Biochemist: The target is a bacterial DUF779 domain-containing protein.

Target sequence: MTTETAEKFESQVSRVSCTQAALDLINKLIGIHGPLLFHQSGGCCDGSAPMCYPRGEFKVGAQDVYMGEIGGQPFYMGRSQFEYWQHTHLIIDVVPGRGSGFSVESPEGVRFLTRSRIYTDAENDELDALGPPPTGAEHPPM

Starting minibinder: QHTIKFDVNLEDLSEHDRRRISQFIRRILRLLKREAEKFNNPTSDVDLEVLSMEITRKGYIYTIKITAIDKNGNEYEVEETLELQ

Here is the predicted structure of the unmutated complex.
Amino acid sequence: MTTETAEKFESQVSRVSCTQAALDLINKLIGIHGPLLFHQSGGCCDGSAPMCYPRGEFKVGAQDVYMGEIGGQPFYMGRSQFEYWQHTHLIIDVVPGRGSGFSVESPEGVRFLTRSRIYTDAENDELDALGPPPTGAEHPPM
Amino acid sequence: QHTIKFDVNLEDLSEHDRRRISQFIRRILRLLKREAEKFNNPTSDVDLEVLSMEITRKGYIYTIKITAIDKNGNEYEVEETLELQ
Repeated sequence: MTTETAEKFESQVSRVSCTQAALDLINKLIGIHGPLLFHQSGGCCDGSAPMCYPRGEFKVGAQDVYMGEIGGQPFYMGRSQFEYWQHTHLIIDVVPGRGSGFSVESPEGVRFLTRSRIYTDAENDELDALGPPPTGAEHPPM
Repeated sequence: QHTIKFDVNLEDLSEHDRRRISQFIRRILRLLKREAEKFNNPTSDVDLEVLSMEITRKGYIYTIKITAIDKNGNEYEVEETLELQ
């Protein structure tokens, strides 16, 4: 084992997670649609929600950042929105309601909802050390 | 209930000004943590959920207001103004 390995700190901080209700819905949607992709481009006007697409139907690129995974499915955010959301940990929840026709959860009578919590000081320090997340061009969905 | 509200098209700002707004958001979040720590036990990490973030503009003055709630239901609010050129 090298001293480089002992000194290199791999991040344990995540930028996005989901509730158990969201995880259960994601697993159900995978059974219906196959692999999924989440993308949050809007935060305008009222509470933000990601769109959930079958993987391959929504193209991400350099204008997007890779936030991590929820339920094993990649989650991307528009770069301009990330500048404002990056200081909070996003928690994807599910609530009753009429979803968007563009998002595959809508026929289930529910919608995704982005909640957030404030990072701890340790989490902020880890994020600062890591630098910016990769773009959708640098970390494309599979 | 979450509310994110931008009264202005922040995409039209320079990269420098967007970064200034982002840093003000980070500062407001730290102030919210400090207020919650005073109100609860003085621990380093109070669990706070963000309830709303509002950015409004009047001329060159931007107002950024963030509210948060702790696990006991106490709400906290911090508002900052900044002037962008």

Structural biologist: Every structure and effect here is computed rather than measured, by comparing predicted interfaces.

Biochemist: What does R26→K do, in the binder's first helix?

Structural biologist: Predicted affinity is essentially unchanged. Lysine still rests against the target's H87 but loses arginine's salt bridge to D128, which suggests that bridge is dispensable. The starting design remains the parent.

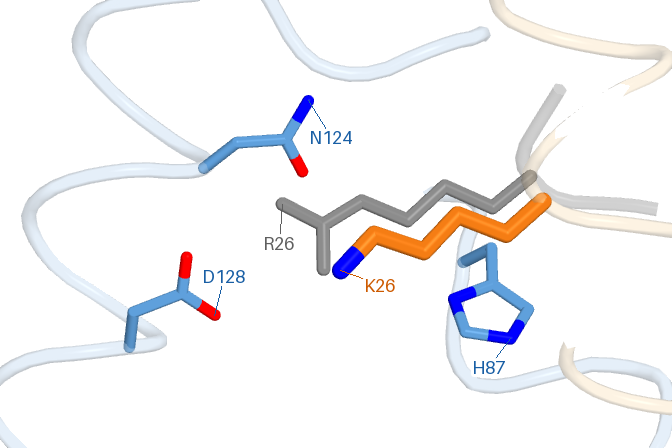
R26→K beside target H87, N124 and D128, with the old side chain gray, the new orange and target residues blue. Dashes in these pictures mark polar contacts in a single prediction; the text follows the consensus of the predictions, so the two can differ.

Biochemist: And H2→A/E11→V/L48→F/E49→W, in the loops and first strand?

Structural biologist: This mutant is predicted to bind far worse, with no reliable placement on the target. In the parent, H2 and E49 engage the target's R115, E11 hydrogen-bonds to S80, and L48 lies against I118. No single mutation can be blamed.

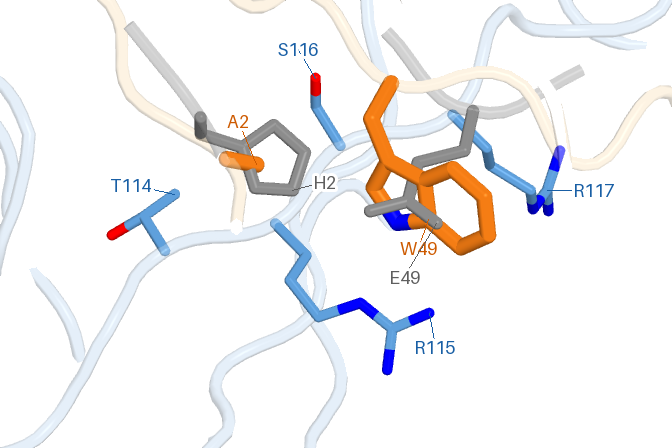
H2→A and E49→W near target T114, R115, S116 and R117.

Biochemist: What about L10→M/R18→K/S44→W/V50→N?

Structural biologist: Predicted affinity decreases sharply, and the binder shifts. Methionine keeps the loop's contact with target Y84 and tryptophan reaches I118, but lysine loses the helix's salt bridge to E83. The first strand also loses its backbone hydrogen bond from position 50 to target S116, possibly because asparagine suits strands less than valine.

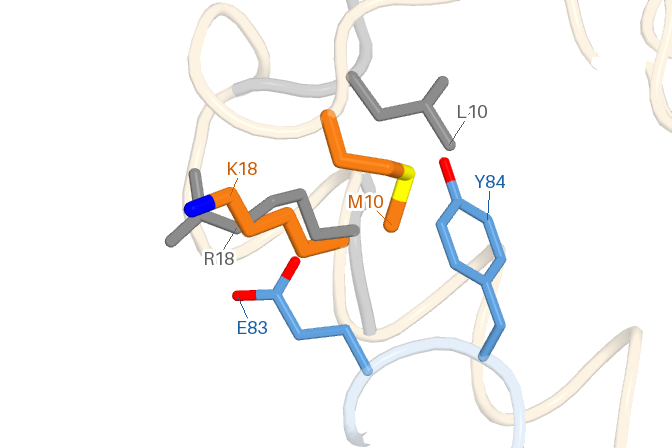
L10→M and R18→K near target E83 and Y84, with the old binder overlaid on the new pose.

Biochemist: How does I4→L/S44→P/L48→Y/E49→N fare?

Structural biologist: It is predicted to bind much worse. Loop positions 4 and 48 keep their target partners, W85 and I118, while proline makes no lasting contact. Asparagine gives up the salt bridge to target R115, and the binder's I21 and L32 lose their packing, so the damage may be distributed.

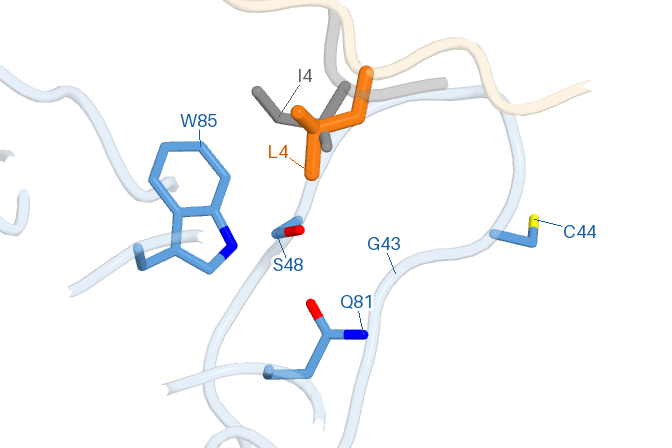
I4→L among target C44, S48, Q81 and W85.

Biochemist: What happens with E37→R, in the first helix?

Structural biologist: Predicted affinity increases, making this the new parent. Glutamate had no stable target contact, and arginine only grazes the target's D121, while binder L29 loses touch with T88. A positive charge near that aspartate plausibly suits better than a negative one.

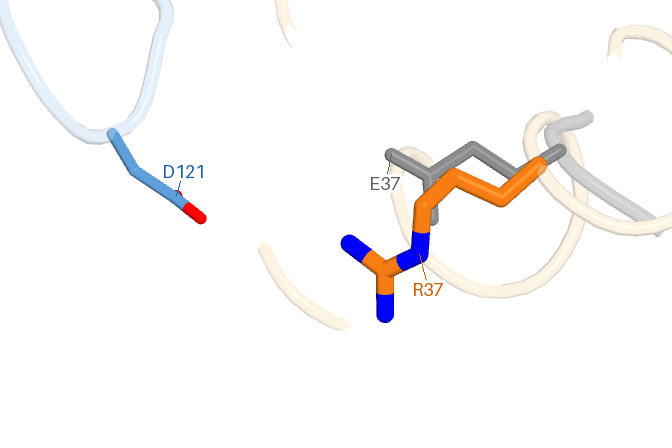
E37→R near target D121.

Biochemist: And F6→H, in the opening loop?

Structural biologist: There is no appreciable change in predicted affinity, so the parent stays. Histidine sits against the target's Y84 as phenylalanine did; a smaller, more polar ring apparently serves too.

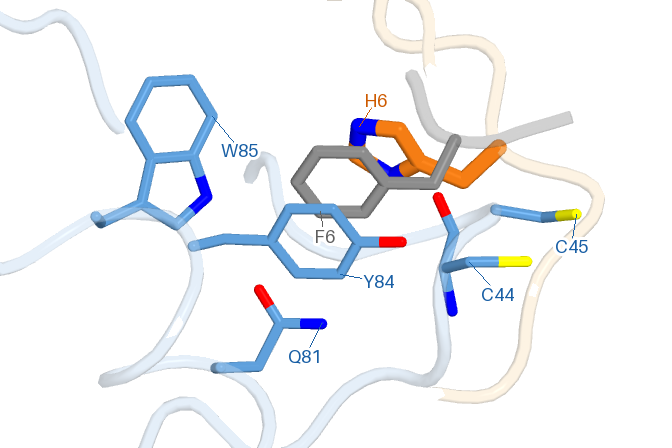
F6→H near target Q81, Y84 and W85.

Biochemist: What comes of T3→G/E11→D/R26→Y/E49→N?

Structural biologist: Predicted affinity decreases. Position 3 makes no steady contact either way, aspartate keeps the hydrogen bond to target S80, and tyrosine still meets H87. The salt bridges to target D128 and R115 disappear, as does packing by binder H2 and V50. Since R26→K tolerated losing D128, the other losses seem likelier causes.

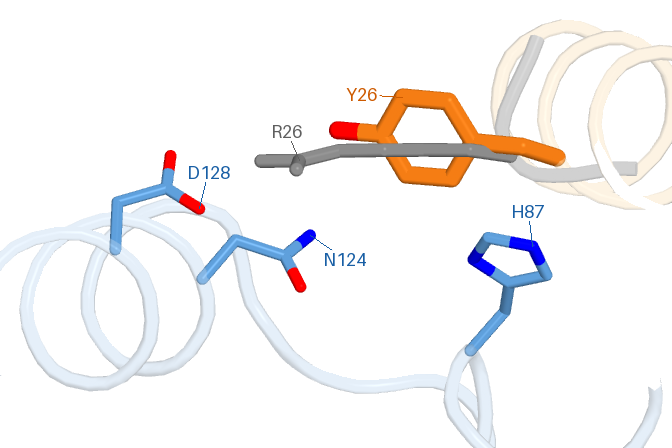
R26→Y beside target H87, N124 and D128.

Biochemist: How about L10→Y/L13→F/E15→R/R26→L, in the opening loop and helix?

Structural biologist: The mutant is predicted to bind worse. Tyrosine spreads from the target's Y84 onto S80 and E83, but binder E11 loses its hydrogen bond to S80. Positions 13 and 15 make no steady contact, and leucine keeps H87 without bridging to D128. The broader contact at position 10 does not rescue this combination.

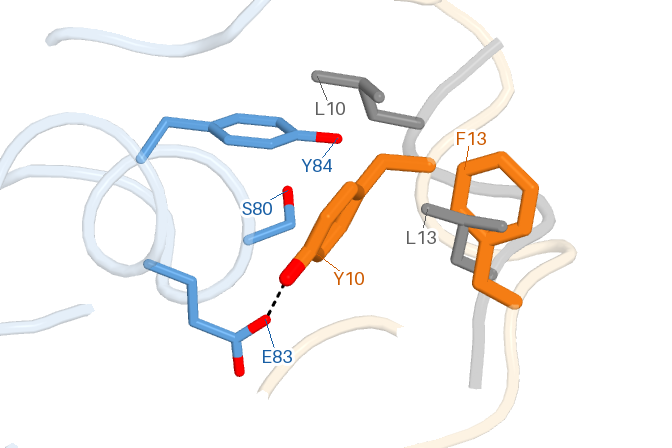
L10→Y and L13→F near target S80, E83 and Y84.

Biochemist: And L10→P/R18→H/Q23→Y/L29→F?

Structural biologist: Predicted affinity holds about level, and the parent stays. Proline contacts target S80 instead of Y84, while in the helix histidine adds a hydrogen bond to Y84, tyrosine makes no lasting contact, and phenylalanine adds T88 to H87 and I118. Binder E11, S22 and I25 each lose an interaction, so gains and losses may cancel.

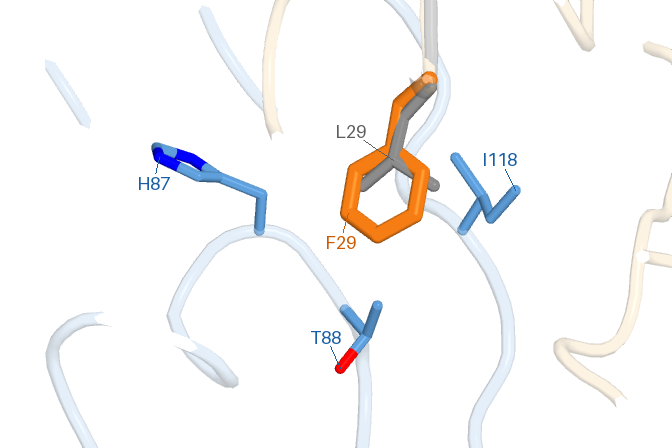
L29→F against target H87, T88 and I118.

Biochemist: What does V50→S do, in the first strand?

Structural biologist: It causes a large decrease in predicted affinity, and the binder repositions. Valine touched the target's I118 and paired its backbone with S116; serine does neither. Binder K33 also loses its salt bridge to D121. A branched, hydrophobic side chain probably holds the strand in place, which would also fit the mutant containing V50→N.

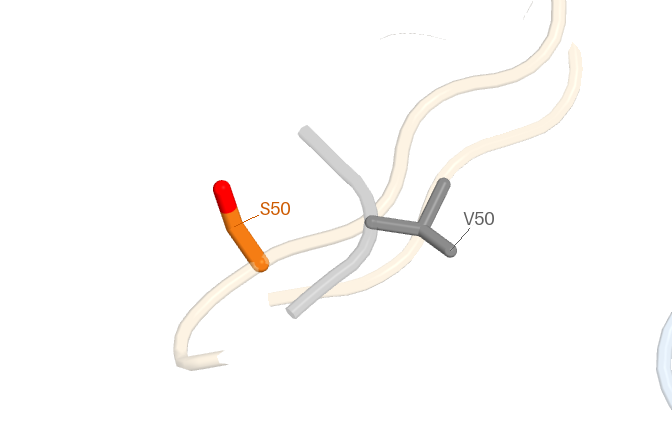
V50→S, with the old binder overlaid on the new pose and no target residue close enough to draw.

Biochemist: And L32→W, in the first helix?

Structural biologist: That one is predicted to bind far worse. Leucine nestled against the target's I118, whereas tryptophan finds no stable target contact. Its large ring may not fit there, though one lost contact hardly explains so big an effect.

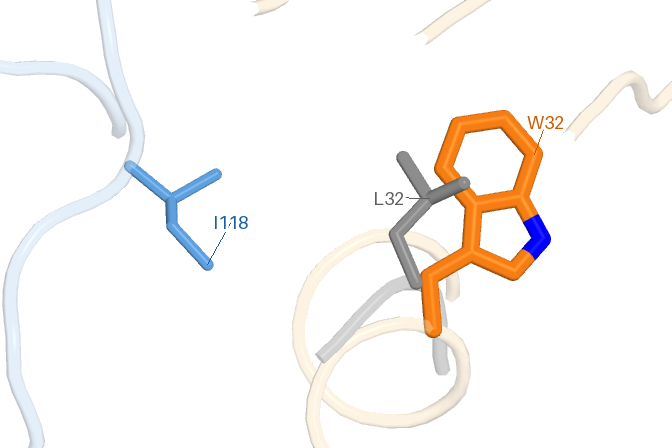
L32→W near target I118.

Biochemist: What about I4→A, in the opening loop?

Structural biologist: Predicted affinity barely moves, and the parent is retained. Alanine still reaches the target's W85, so isoleucine's extra bulk seems unnecessary.

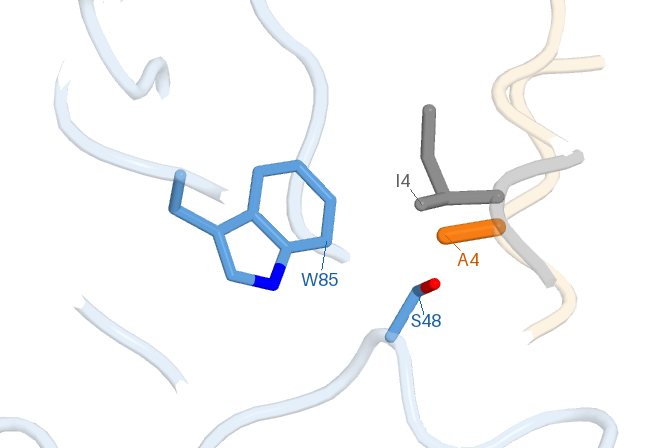
I4→A beside target S48 and W85.

Biochemist: How does K5→E/F6→Y/E49→K/A68→G turn out?

Structural biologist: Predicted affinity decreases greatly. In the opening loop, position 5 stays peripheral and tyrosine only brushes target Y84 and W85. Lysine loses the salt bridge to target R115 and brings positive charge near R117, perhaps causing repulsion. Glycine drops a faint contact with I118 and may loosen the binder's second strand. These effects cannot be separated.

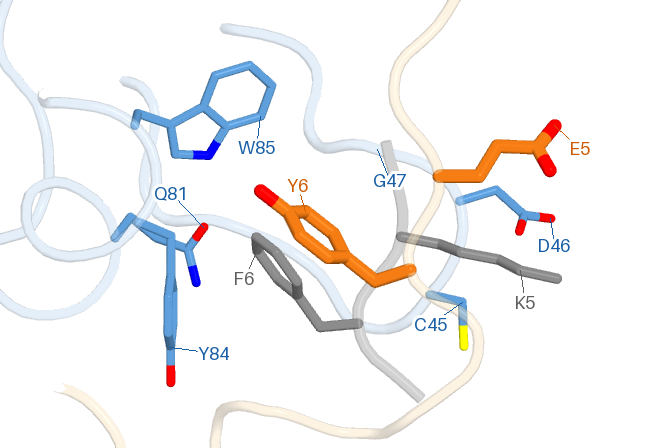
F6→Y and K5→E near target C45, G47, Y84 and W85.

Biochemist: And L48→M, just before the first strand?

Structural biologist: It is predicted to bind about as well as the parent, which stays. Methionine preserves both the backbone hydrogen bond and the packing with target I118, as might be expected of a flexible hydrophobic residue of similar size.

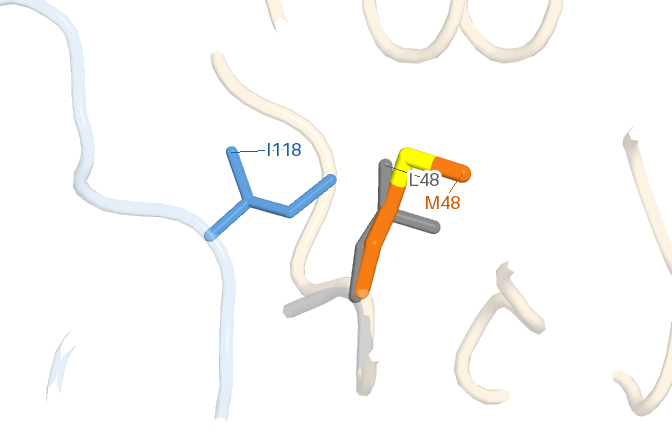
L48→M against target I118.

Biochemist: What follows from I21→V, in the first helix?

Structural biologist: Predicted affinity stays much the same, and so does the parent. Valine is one carbon smaller but still meets the target's Y84, and binder L10 gains a backbone hydrogen bond to that tyrosine.

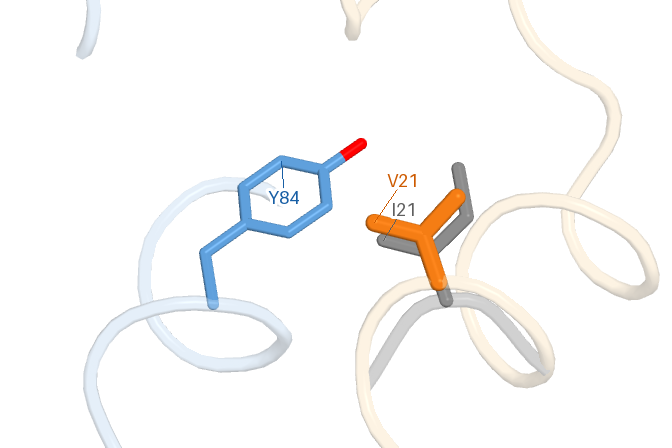
I21→V beside target Y84.

Biochemist: And T3→E/I4→A/D47→E/E49→W?

Structural biologist: This mutant is predicted to bind better and becomes the parent. Binder E3 skims target S48, A4 keeps W85, and the longer E47 now lies against R117. In the strand, tryptophan trades the R115 salt bridge for packing across target I91, R115, S116 and R117; aromatic rings often sit well against arginines. Binder H2 and L32 lose their packing.

I4→A alone was neutral, but the other mutations share the credit unresolved. E49→W also appeared in a mutant predicted to bind far worse, so context matters.

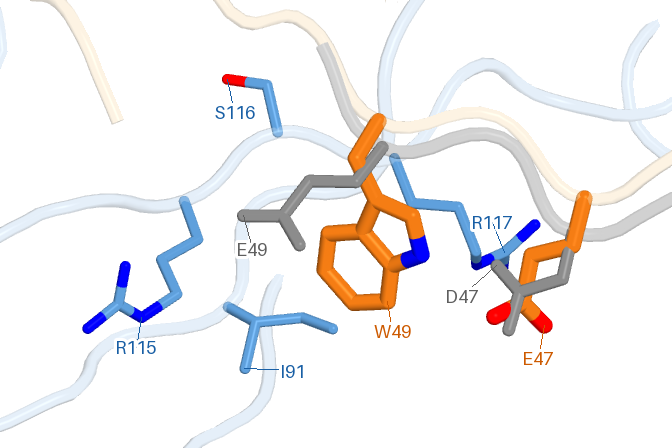
E49→W and D47→E against target I91, R115, S116 and R117.

Biochemist: Which design is best overall?

Structural biologist: That one, carrying T3→E/I4→A/E37→R/D47→E/E49→W. It is predicted to bind far better than the starting design, with a confidently modelled interface.

Final sequence: QHEAKFDVNLEDLSEHDRRRISQFIRRILRLLKREARKFNNPTSDVELWVLSMEITRKGYIYTIKITAIDKNGNEYEVEETLELQ

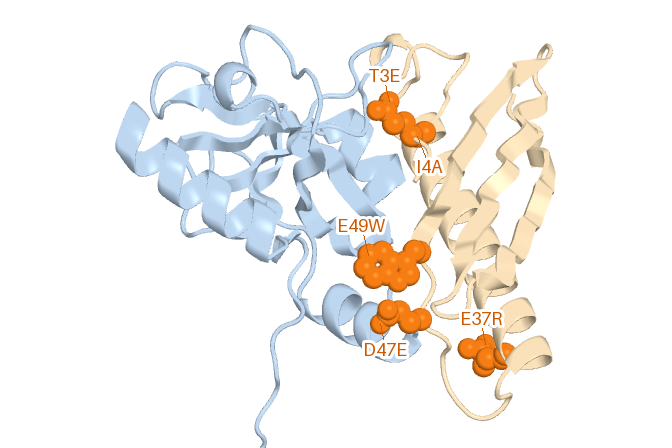
The final complex, with the target pale blue, the binder pale orange and side chains differing from the start as orange spheres.

Biochemist: So what does this target want from a binder?

Structural biologist: The predictions favor mostly hydrophobic cover for the target's Y84 and W85, supplied by binder A4, F6, L10, I21, I25, M53 and I55, with room for smaller residues at 4, 6 and 21. Along the helix, binder S22 hydrogen-bonds to target E83, Q86 and H87, while L29 spans H87 and I118. Positive side chains at binder 33 and 37 appear to suit target D121.

They also favor backbone pairing of binder 48 and 50 with target I118 and S116, with leucine or methionine at 48 and valine at 50. Glutamate at 47 and tryptophan at 49 look useful against the target's R115 to R117 stretch, though only in combination is there evidence for them. The salt bridges to D128 and R115 seem replaceable. The clearest things to avoid are a small polar residue at binder position 50 and tryptophan at 32.